The starting design was an 82-residue minibinder against a FAS1-like dehydratase domain-containing protein from the Nitrospinae/Tectomicrobia group. All structures and outcomes described here were computed, and none was verified by measurement.

Target: MPLDPAVLKREFPEFELRVERGKIREYALVLGLQDPVHTDPEAARAAGYPDVVAPPTFVRQFWHENPDNDPMPHLGYDPKRRLHGEQEFEYLKPLVAGMVLRGRNAIVFHEEKAGKRGGKMTFVVIETRFADEKGELVQVARRTLIETAAPPKVEG

Starting design: MKKLKGIEIPLILIITDPNFSDEERAEAMKEYLKNMDPKWFKEVLFGGDDVLELRFTFGKTSFTFSFEELLKEVEERKRKKQ

Predicted complex (target, then binder):
């Protein structure tokens, strides 16, 4: 039984995240991003931001799979049959260094389907909502997690 | 950077500001993604996981981003420079 009904109904607690200038800088440099708003606070201020701006997808780095606040470790997926499907990012406000975010994970979709060969495939979407200290949403991220039926035979 | 009405605007400003239309933000994101190294982007973010596509959503407008298509395009450009 891959999905526990209690996990599907469980509420996971908020967690706090600090948006650090150094992490933004390193992420931007590794990705080869050239816009100085990500690395130089003076350039960011000239563009109208209070500090360097996090690049797109930056919040993905907060998916630590902590069993205290993340449904992911509780799904009971077989590691050999686990796939990451589509990942979604929704943008509402700029994310800048110095912000303190409140994050919360929730399962927002689940489905079991018959596999082509008669087993079951399981789909779960975990949504992470990131709010600022005023409670206003900054970003939303979604992970689609798939457990395939049985491992297929190796084709030789 | 994107020019709008003769003024250069950082793409990240457009992407993150809901006062721009859903379509404008989506187009800015598509352009922004072209400036990323797709190999490092996939490796850094996902550690080689089987993430096939990313979806970027701006209100009612969304699009998917394919690592395979971008990697193929980057490799084509490298061959032409030689």
């Amino acid at each position: 039984m891959p999905l526990d009904p209690a996990v599907l109904k469980r509420e996971f607690p908020e967690f706090e995240l600090r948006v650090e200038r150094g992490k933004i800088r390193e992420y931007a440099l590794v990705l080869g991003l050239q816009d100085p708003v990500h690395t130089d606070p003076e350039a960011a201020r000239a563009a109208g931001y209070p500090d360097v701006v996090a690049p797109p997808t930056f919040v993905r780095q907060f998916w630590h799979e902590n069993p205290d606040n993340d449904p992911m470790p509780h799904l009971g997926y077989d590691p050999k049959r686990r796939l990451h499907g589509e990942q979604e990012f929704e943008y509402l406000k700029p994310l800048v260094a110095g912000m303190v975010l409140r994050g919360r994970n929730a399962i927002v979709f689940h489905e079991e389907k018959a596999g082509k060969r008669g087993g079951k495939m399981t789909f779960v979407v975990i949504e992470t909502r990131f709010a600022d200290e005023k409670g206003e949403l900054v970003q939303v991220a979604r992970r689609t997690l798939i457990e395939t039926a049985a491992p297929p035979k190796v084709e030789g | 950077m994107k020019k709008l009405k003769g003024i250069e605007i950082p793409l990240i400003l457009i992407i993150t500001d809901p006062n721009f239309s859903d379509e404008e933000r989506a187009e800015a994101m598509k352009e922004y993604l072209k400036n990323m190294d797709p190999k490092w982007f996939k490796e850094v973010l996902f550690g080689g996981d089987d993430v096939l596509e990313l979806r970027f959503t701006f209100g009612k407008t969304s699009f998917t981003f394919s690592f395979e298509e971008l990697l193929k395009e980057v490799e084509e450009r490298k061959r032409k420079k030689q």

The binder's third strand paired with the target backbone at Gln87 and Phe89, placing its own Glu53 and Arg55 beside target Glu86. Binder Met29, Phe56 and Phe58 gathered around target Tyr91. From the helices, Ile12 and Tyr32 met target His38 and Pro56, while Val44 and Leu45 rested against target Tyr27. This was the first reference, meaning the best design so far, on which replacements were made.

## Design 1: positions 13 and 58

The replacements Leu13→Tyr and Phe58→Val came first: predicted binding held about level. Tyr13 still lay against target Tyr49 but lost the backbone hydrogen bond to it. The smaller Val58 only grazed target Tyr91. New contacts, including a backbone bond from binder Asp37 to target Leu31, may have compensated. The reference was unchanged.

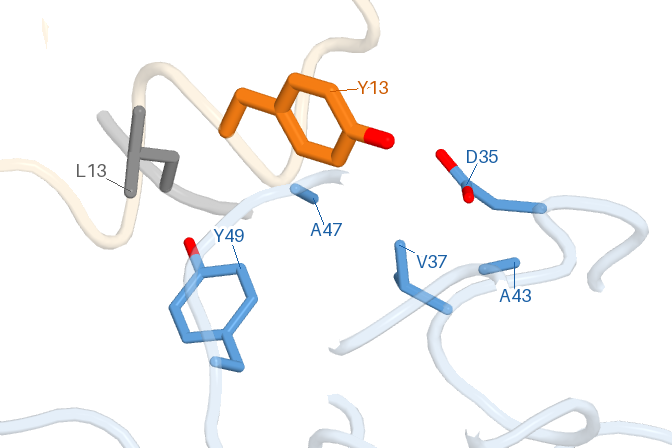
Leu13→Tyr near target Val37, Ala47 and Tyr49, with the old side chain gray, the new one orange and target residues blue. The close-ups each come from a single predicted structure, whose polar contacts are dashed; the text goes by what most predictions agree on, which may be fewer bonds.

## Design 2: positions 45 and 53

The binder was changed by Leu45→Gly and Glu53→Thr, and an improvement in predicted binding followed. Gly45 gave up leucine's packing against target Tyr27, Thr57 and Arg60. Thr53 removed a negative charge beside target Glu86, packed against that residue and extended the backbone pairing to target Gly85. The gains along the strand plausibly outweighed the lost packing. This became the reference.

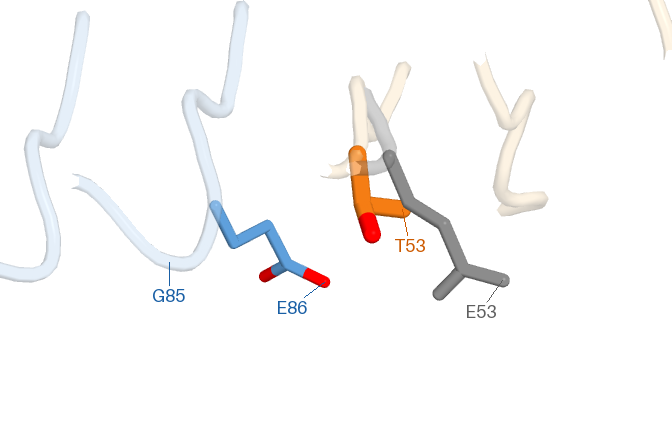
Glu53→Thr beside target Gly85 and Glu86.

## Design 3: positions 45, 55 and 78

The takeaway for Gly45→Leu, Arg55→Lys and Lys78→Tyr was a large improvement in predicted binding. The restored Leu45 reached target Thr57. Lys55 kept arginine's backbone bonds and its packing against target Glu86 and Glu88, but lost the salt bridge to Glu86. Position 78 made no lasting target contact before or after. Added nonpolar contact, including binder Ile12 against target Val37, may have helped, though no single replacement could be credited. All three entered the reference.

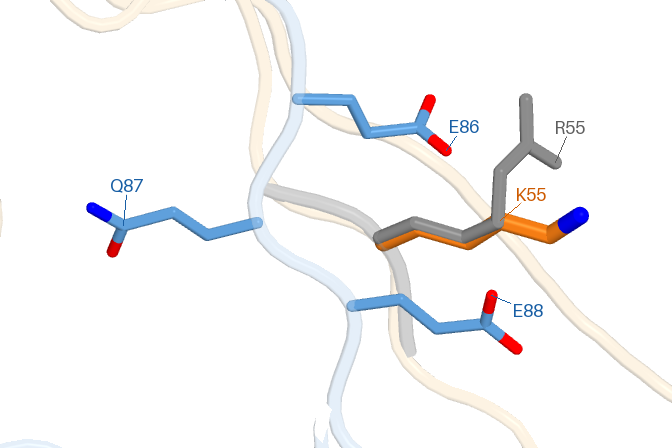
Arg55→Lys beside target Glu86, Gln87 and Glu88.

## Design 4: positions 47 and 54

After Gly47→Asp and Leu54→His, the binder was predicted to bind more loosely. Both original residues had only brushed the target, whereas Asp47 formed a salt bridge with target Arg60 and His54 settled against target Phe89. Binder Ile12 and Leu13, however, shifted or lost contacts. Burying a polar histidine or losing glycine's flexibility may have cost more than the new contacts returned. Neither replacement was kept.

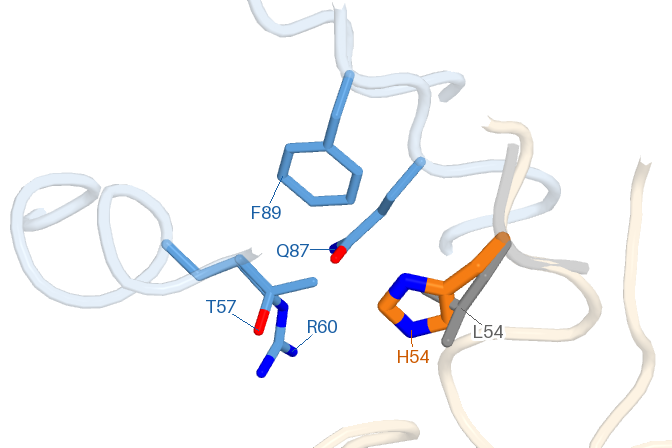
Leu54→His among target Thr57, Arg60, Gln87 and Phe89.

## Design 5: positions 12 and 32

Ile12→Arg and Tyr32→Leu in the binder greatly weakened modelled binding. Arg12 gained a salt bridge with target Asp35 but left Val37 and His38, which isoleucine had covered. Leu32 still touched target Leu33 and Pro56 but, lacking a hydroxyl, lost the hydrogen bond to His38. An added charge pair was apparently a poor exchange for the fit around that histidine. The reference stood.

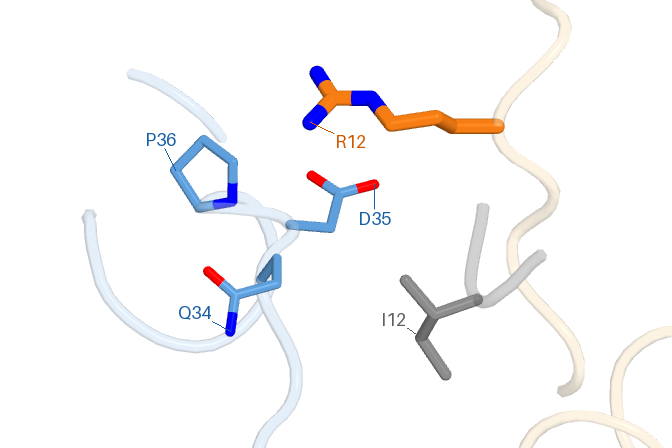
Ile12→Arg near target Gln34, Asp35 and Pro36, with the old binder laid onto the new pose.

## Design 6: positions 29, 55 and 57

For Met29→Arg, Lys55→Ala and Thr57→Gly, the predicted consequence was far worse binding. The binder could not be placed reliably, so only the old contacts offered clues. Met29 had lain against target Pro56 and Tyr91, a surface probably ill suited to a charge. Binder Lys55 and Thr57 had paired with the target strand, and trimming them may have removed packing and loosened the binder's strand. The design was discarded.

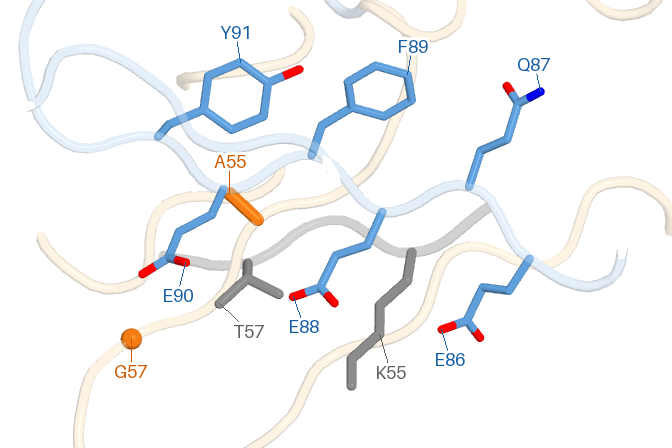
Lys55→Ala and Thr57→Gly along target Glu86 to Tyr91, with the variant laid onto the earlier design's pose.

## Design 7: positions 18 and 64

The binder received Pro18→Val and Thr64→His, and predicted binding declined. Pro18 had skimmed target Pro94, while Val18 leaned on target Leu92. Position 64 remained at the fringe of target Glu86. Binder Ile12 lost target Asp35 and Val37, so proline's rigidity may have helped position the first helix, though the contacts did not settle the cause. Neither replacement was retained.

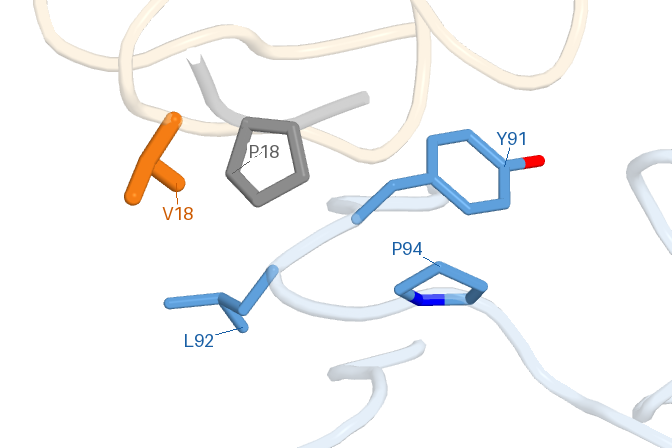
Pro18→Val near target Tyr91, Leu92 and Pro94.

## Design 8: positions 47 and 50

With Gly47→Ala and Asp50→Leu, the upshot was a steep deterioration in computed binding. Ala47 lost glycine's faint contact with target Arg60, while Leu50 gained a backbone bond to target His84, which aspartate had hardly reached. These local changes explained little. Both designs that replaced Gly47 lost ground, suggesting that the loop benefited from glycine, but neither tested it alone. The reference stayed.

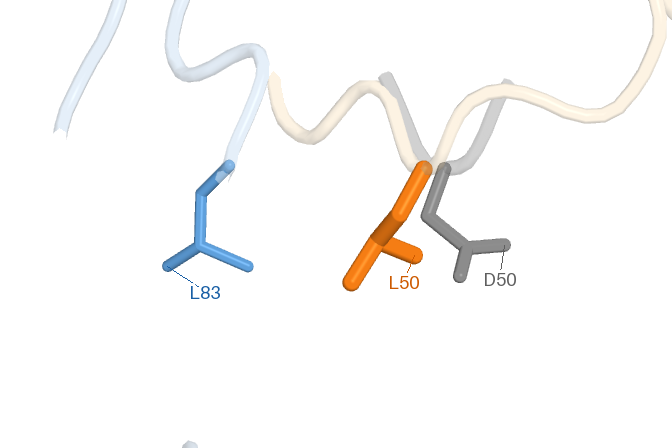
Asp50→Leu beside target Leu83.

## Design 9: positions 25, 36 and 55

After Arg25→Leu, Met36→Phe and Lys55→Thr, the binder was expected to bind far more loosely. Leu25 lost arginine's marginal contact with target Tyr91, and Phe36 met target Leu31 and Leu33 as methionine had. The short Thr55 preserved the backbone pairing but no longer reached target Glu86. Length at position 55 may therefore have mattered, although the loss could not be apportioned. All three were dropped.

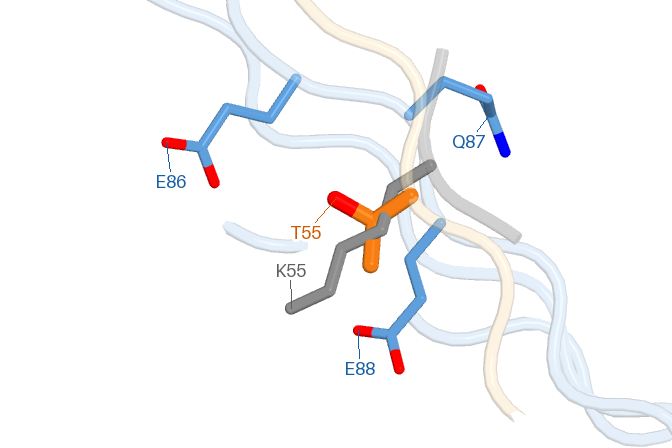
Lys55→Thr beside target Glu86, Gln87 and Glu88.

## Design 10: positions 44 and 52

Val44→Leu and Leu52→Val sharply weakened predicted binding to the target. Leu44 covered the same target patch of Tyr27, Val30 and Leu31 but lost the backbone hydrogen bond to Arg60. Val52 kept its backbone bond to target Gly85 and lost the one to His84. Even these conservative changes of shape seemed to disturb the backbone, and neither was carried forward.

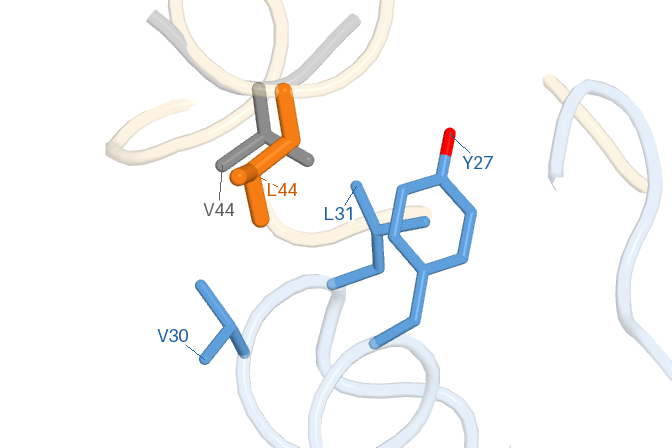
Val44→Leu against target Tyr27, Val30 and Leu31.

## Design 11: positions 52 and 55

Next came Leu52→Ile and Lys55→Arg: modelled binding worsened greatly. Arg55 recovered the salt bridge to target Glu86, but Ile52 lost both the backbone bond to target His84 and the packing against Gly85. Isoleucine, like valine, branches next to the backbone, a shape that may have fitted this loop poorly. The reference remained in place.

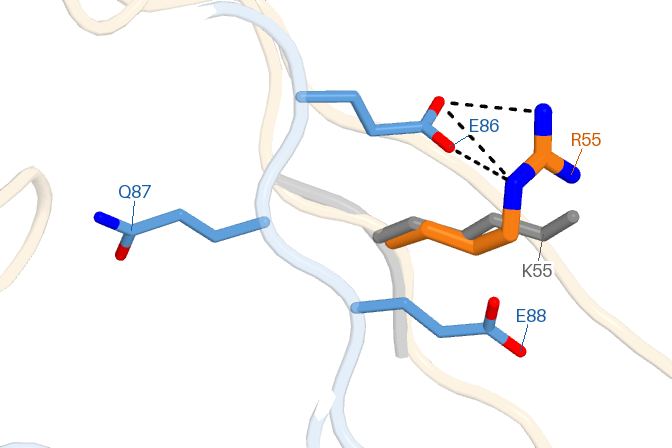
Lys55→Arg beside target Glu86, Gln87 and Glu88.

## Design 12: positions 13 and 53

The binder was altered by Leu13→Glu and Thr53→Met, and stronger predicted binding resulted. Position 13 moved its contact from target Ala47 to Tyr49. Met53 kept the strand pairing and exchanged threonine's hydrogen bond to target Glu86 for packing, plausibly because its long, uncharged chain could lie along the glutamate. Binder Asp50 also gained a backbone bond to target His84. The pair shared the credit, and this became the reference.

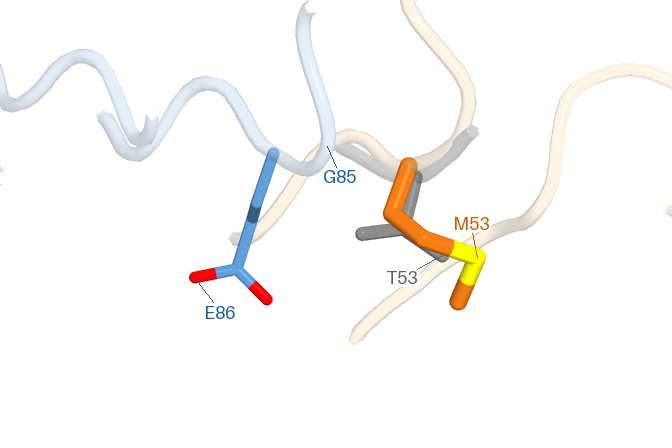
Thr53→Met beside target Gly85 and Glu86.

## Design 13: positions 36 and 51

The result for Met36→Val and Val51→Pro was poorer predicted binding. Methionine had spanned target Leu31 and Leu33, whereas the shorter valine held neither. Pro51 retained the contact with target Gln87, but binder Tyr32 lost its hydrogen bond to target His38. Uncovering the two leucines was a reasonable, though unisolated, explanation. Both replacements were set aside.

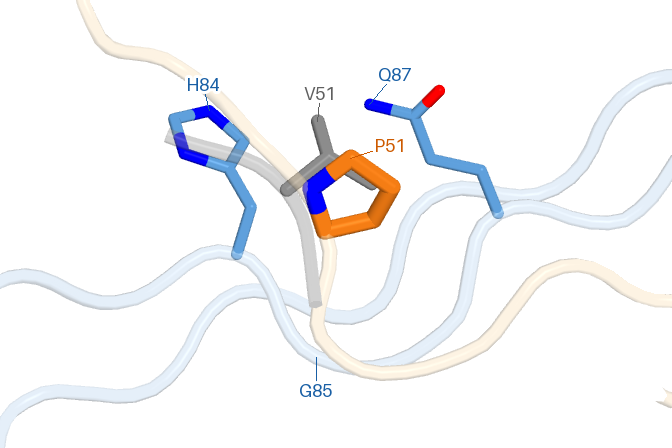
Val51→Pro near target His84, Gly85 and Gln87.

## Design 14: positions 37 and 52

After Asp37→Leu and Leu52→Val, the binder was predicted to hold less tightly. Leu37 lost aspartate's backbone bond to target Leu31. Val52 bonded to the backbone of target Gly85 instead of His84, and binder Asp50 lost its backbone bond to that histidine too. This again suggested that early branching at position 52 disturbed the pairing. The reference was retained.

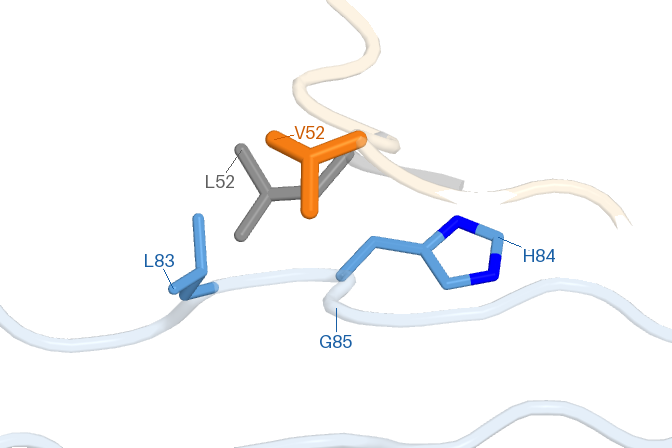
Leu52→Val near target Leu83, His84 and Gly85.

## Design 15: positions 53 and 55

Met53→Glu and Lys55→Arg left computed binding about as it was. With the backbone pairing intact, Glu53 replaced methionine's packing with a like charge beside target Glu86, while Arg55 added a salt bridge to the same residue. Repulsion and attraction may have cancelled. Arginine's tolerance here also pointed to Ile52 as the likelier liability in design 11. The reference did not change.

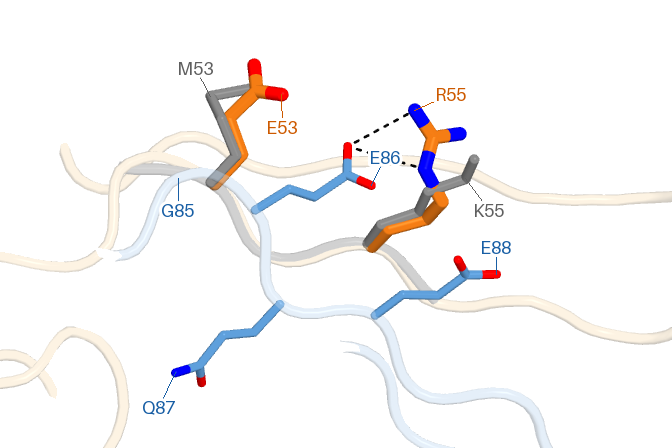
Lys55→Arg and Met53→Glu along target Gly85 to Glu88.

## Design 16: positions 25 and 29

For Arg25→Val and Met29→Ser, the consequence was a large fall in predicted binding. Val25 lost arginine's light touch on target Tyr91 and Leu92, and the small, polar Ser29 lost methionine's packing against target Pro56 and Tyr91. Together with design 6, this suggested a need for nonpolar bulk at position 29. Neither replacement was adopted.

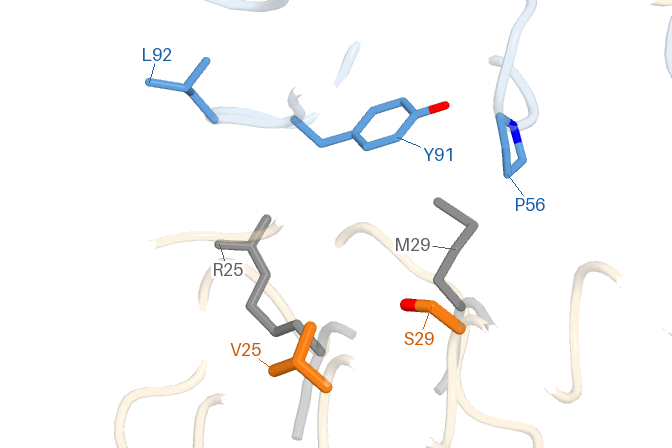
Met29→Ser and Arg25→Val near target Pro56, Tyr91 and Leu92.

## What the predictions favored

Design 12 was the best overall, with a confidently modelled interface and far better predicted binding than the start. It carried Leu13→Glu, Glu53→Met, Arg55→Lys and Lys78→Tyr.

Final design: MKKLKGIEIPLIEIITDPNFSDEERAEAMKEYLKNMDPKWFKEVLFGGDDVLMLKFTFGKTSFTFSFEELLKEVEERYRKKQ

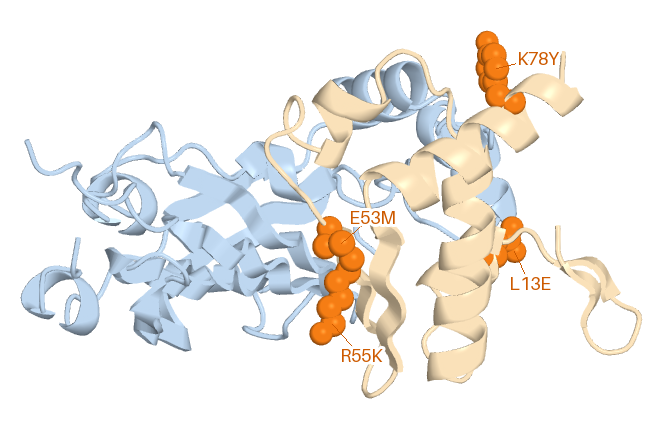
The final complex, with the target pale blue, the binder pale orange and side chains that differ from the start as orange spheres.

The predictions favored backbone pairing along the target from His84 to Tyr91, supplied by binder Asp50, Leu52, Met53, Lys55 and Thr57. They preferred leucine at position 52, an uncharged side chain at 53 and a long, positive one at 55, although Glu53 was tolerated alongside Arg55.

They also favored nonpolar cover beside that strand: binder Met29 and Phe56 on target Tyr91, Met36 on target Leu31 and Leu33, and Val44 on target Tyr27 and Val30. Binder Ile12 and a hydrogen-bonding Tyr32 suited target His38.

Because replacements always came in groups, these preferences remained inferences. The predictions argued against valine or isoleucine at binder position 52, short side chains at 29, 36 or 55, replacing Gly47, and giving up close packing or backbone bonds for an extra salt bridge.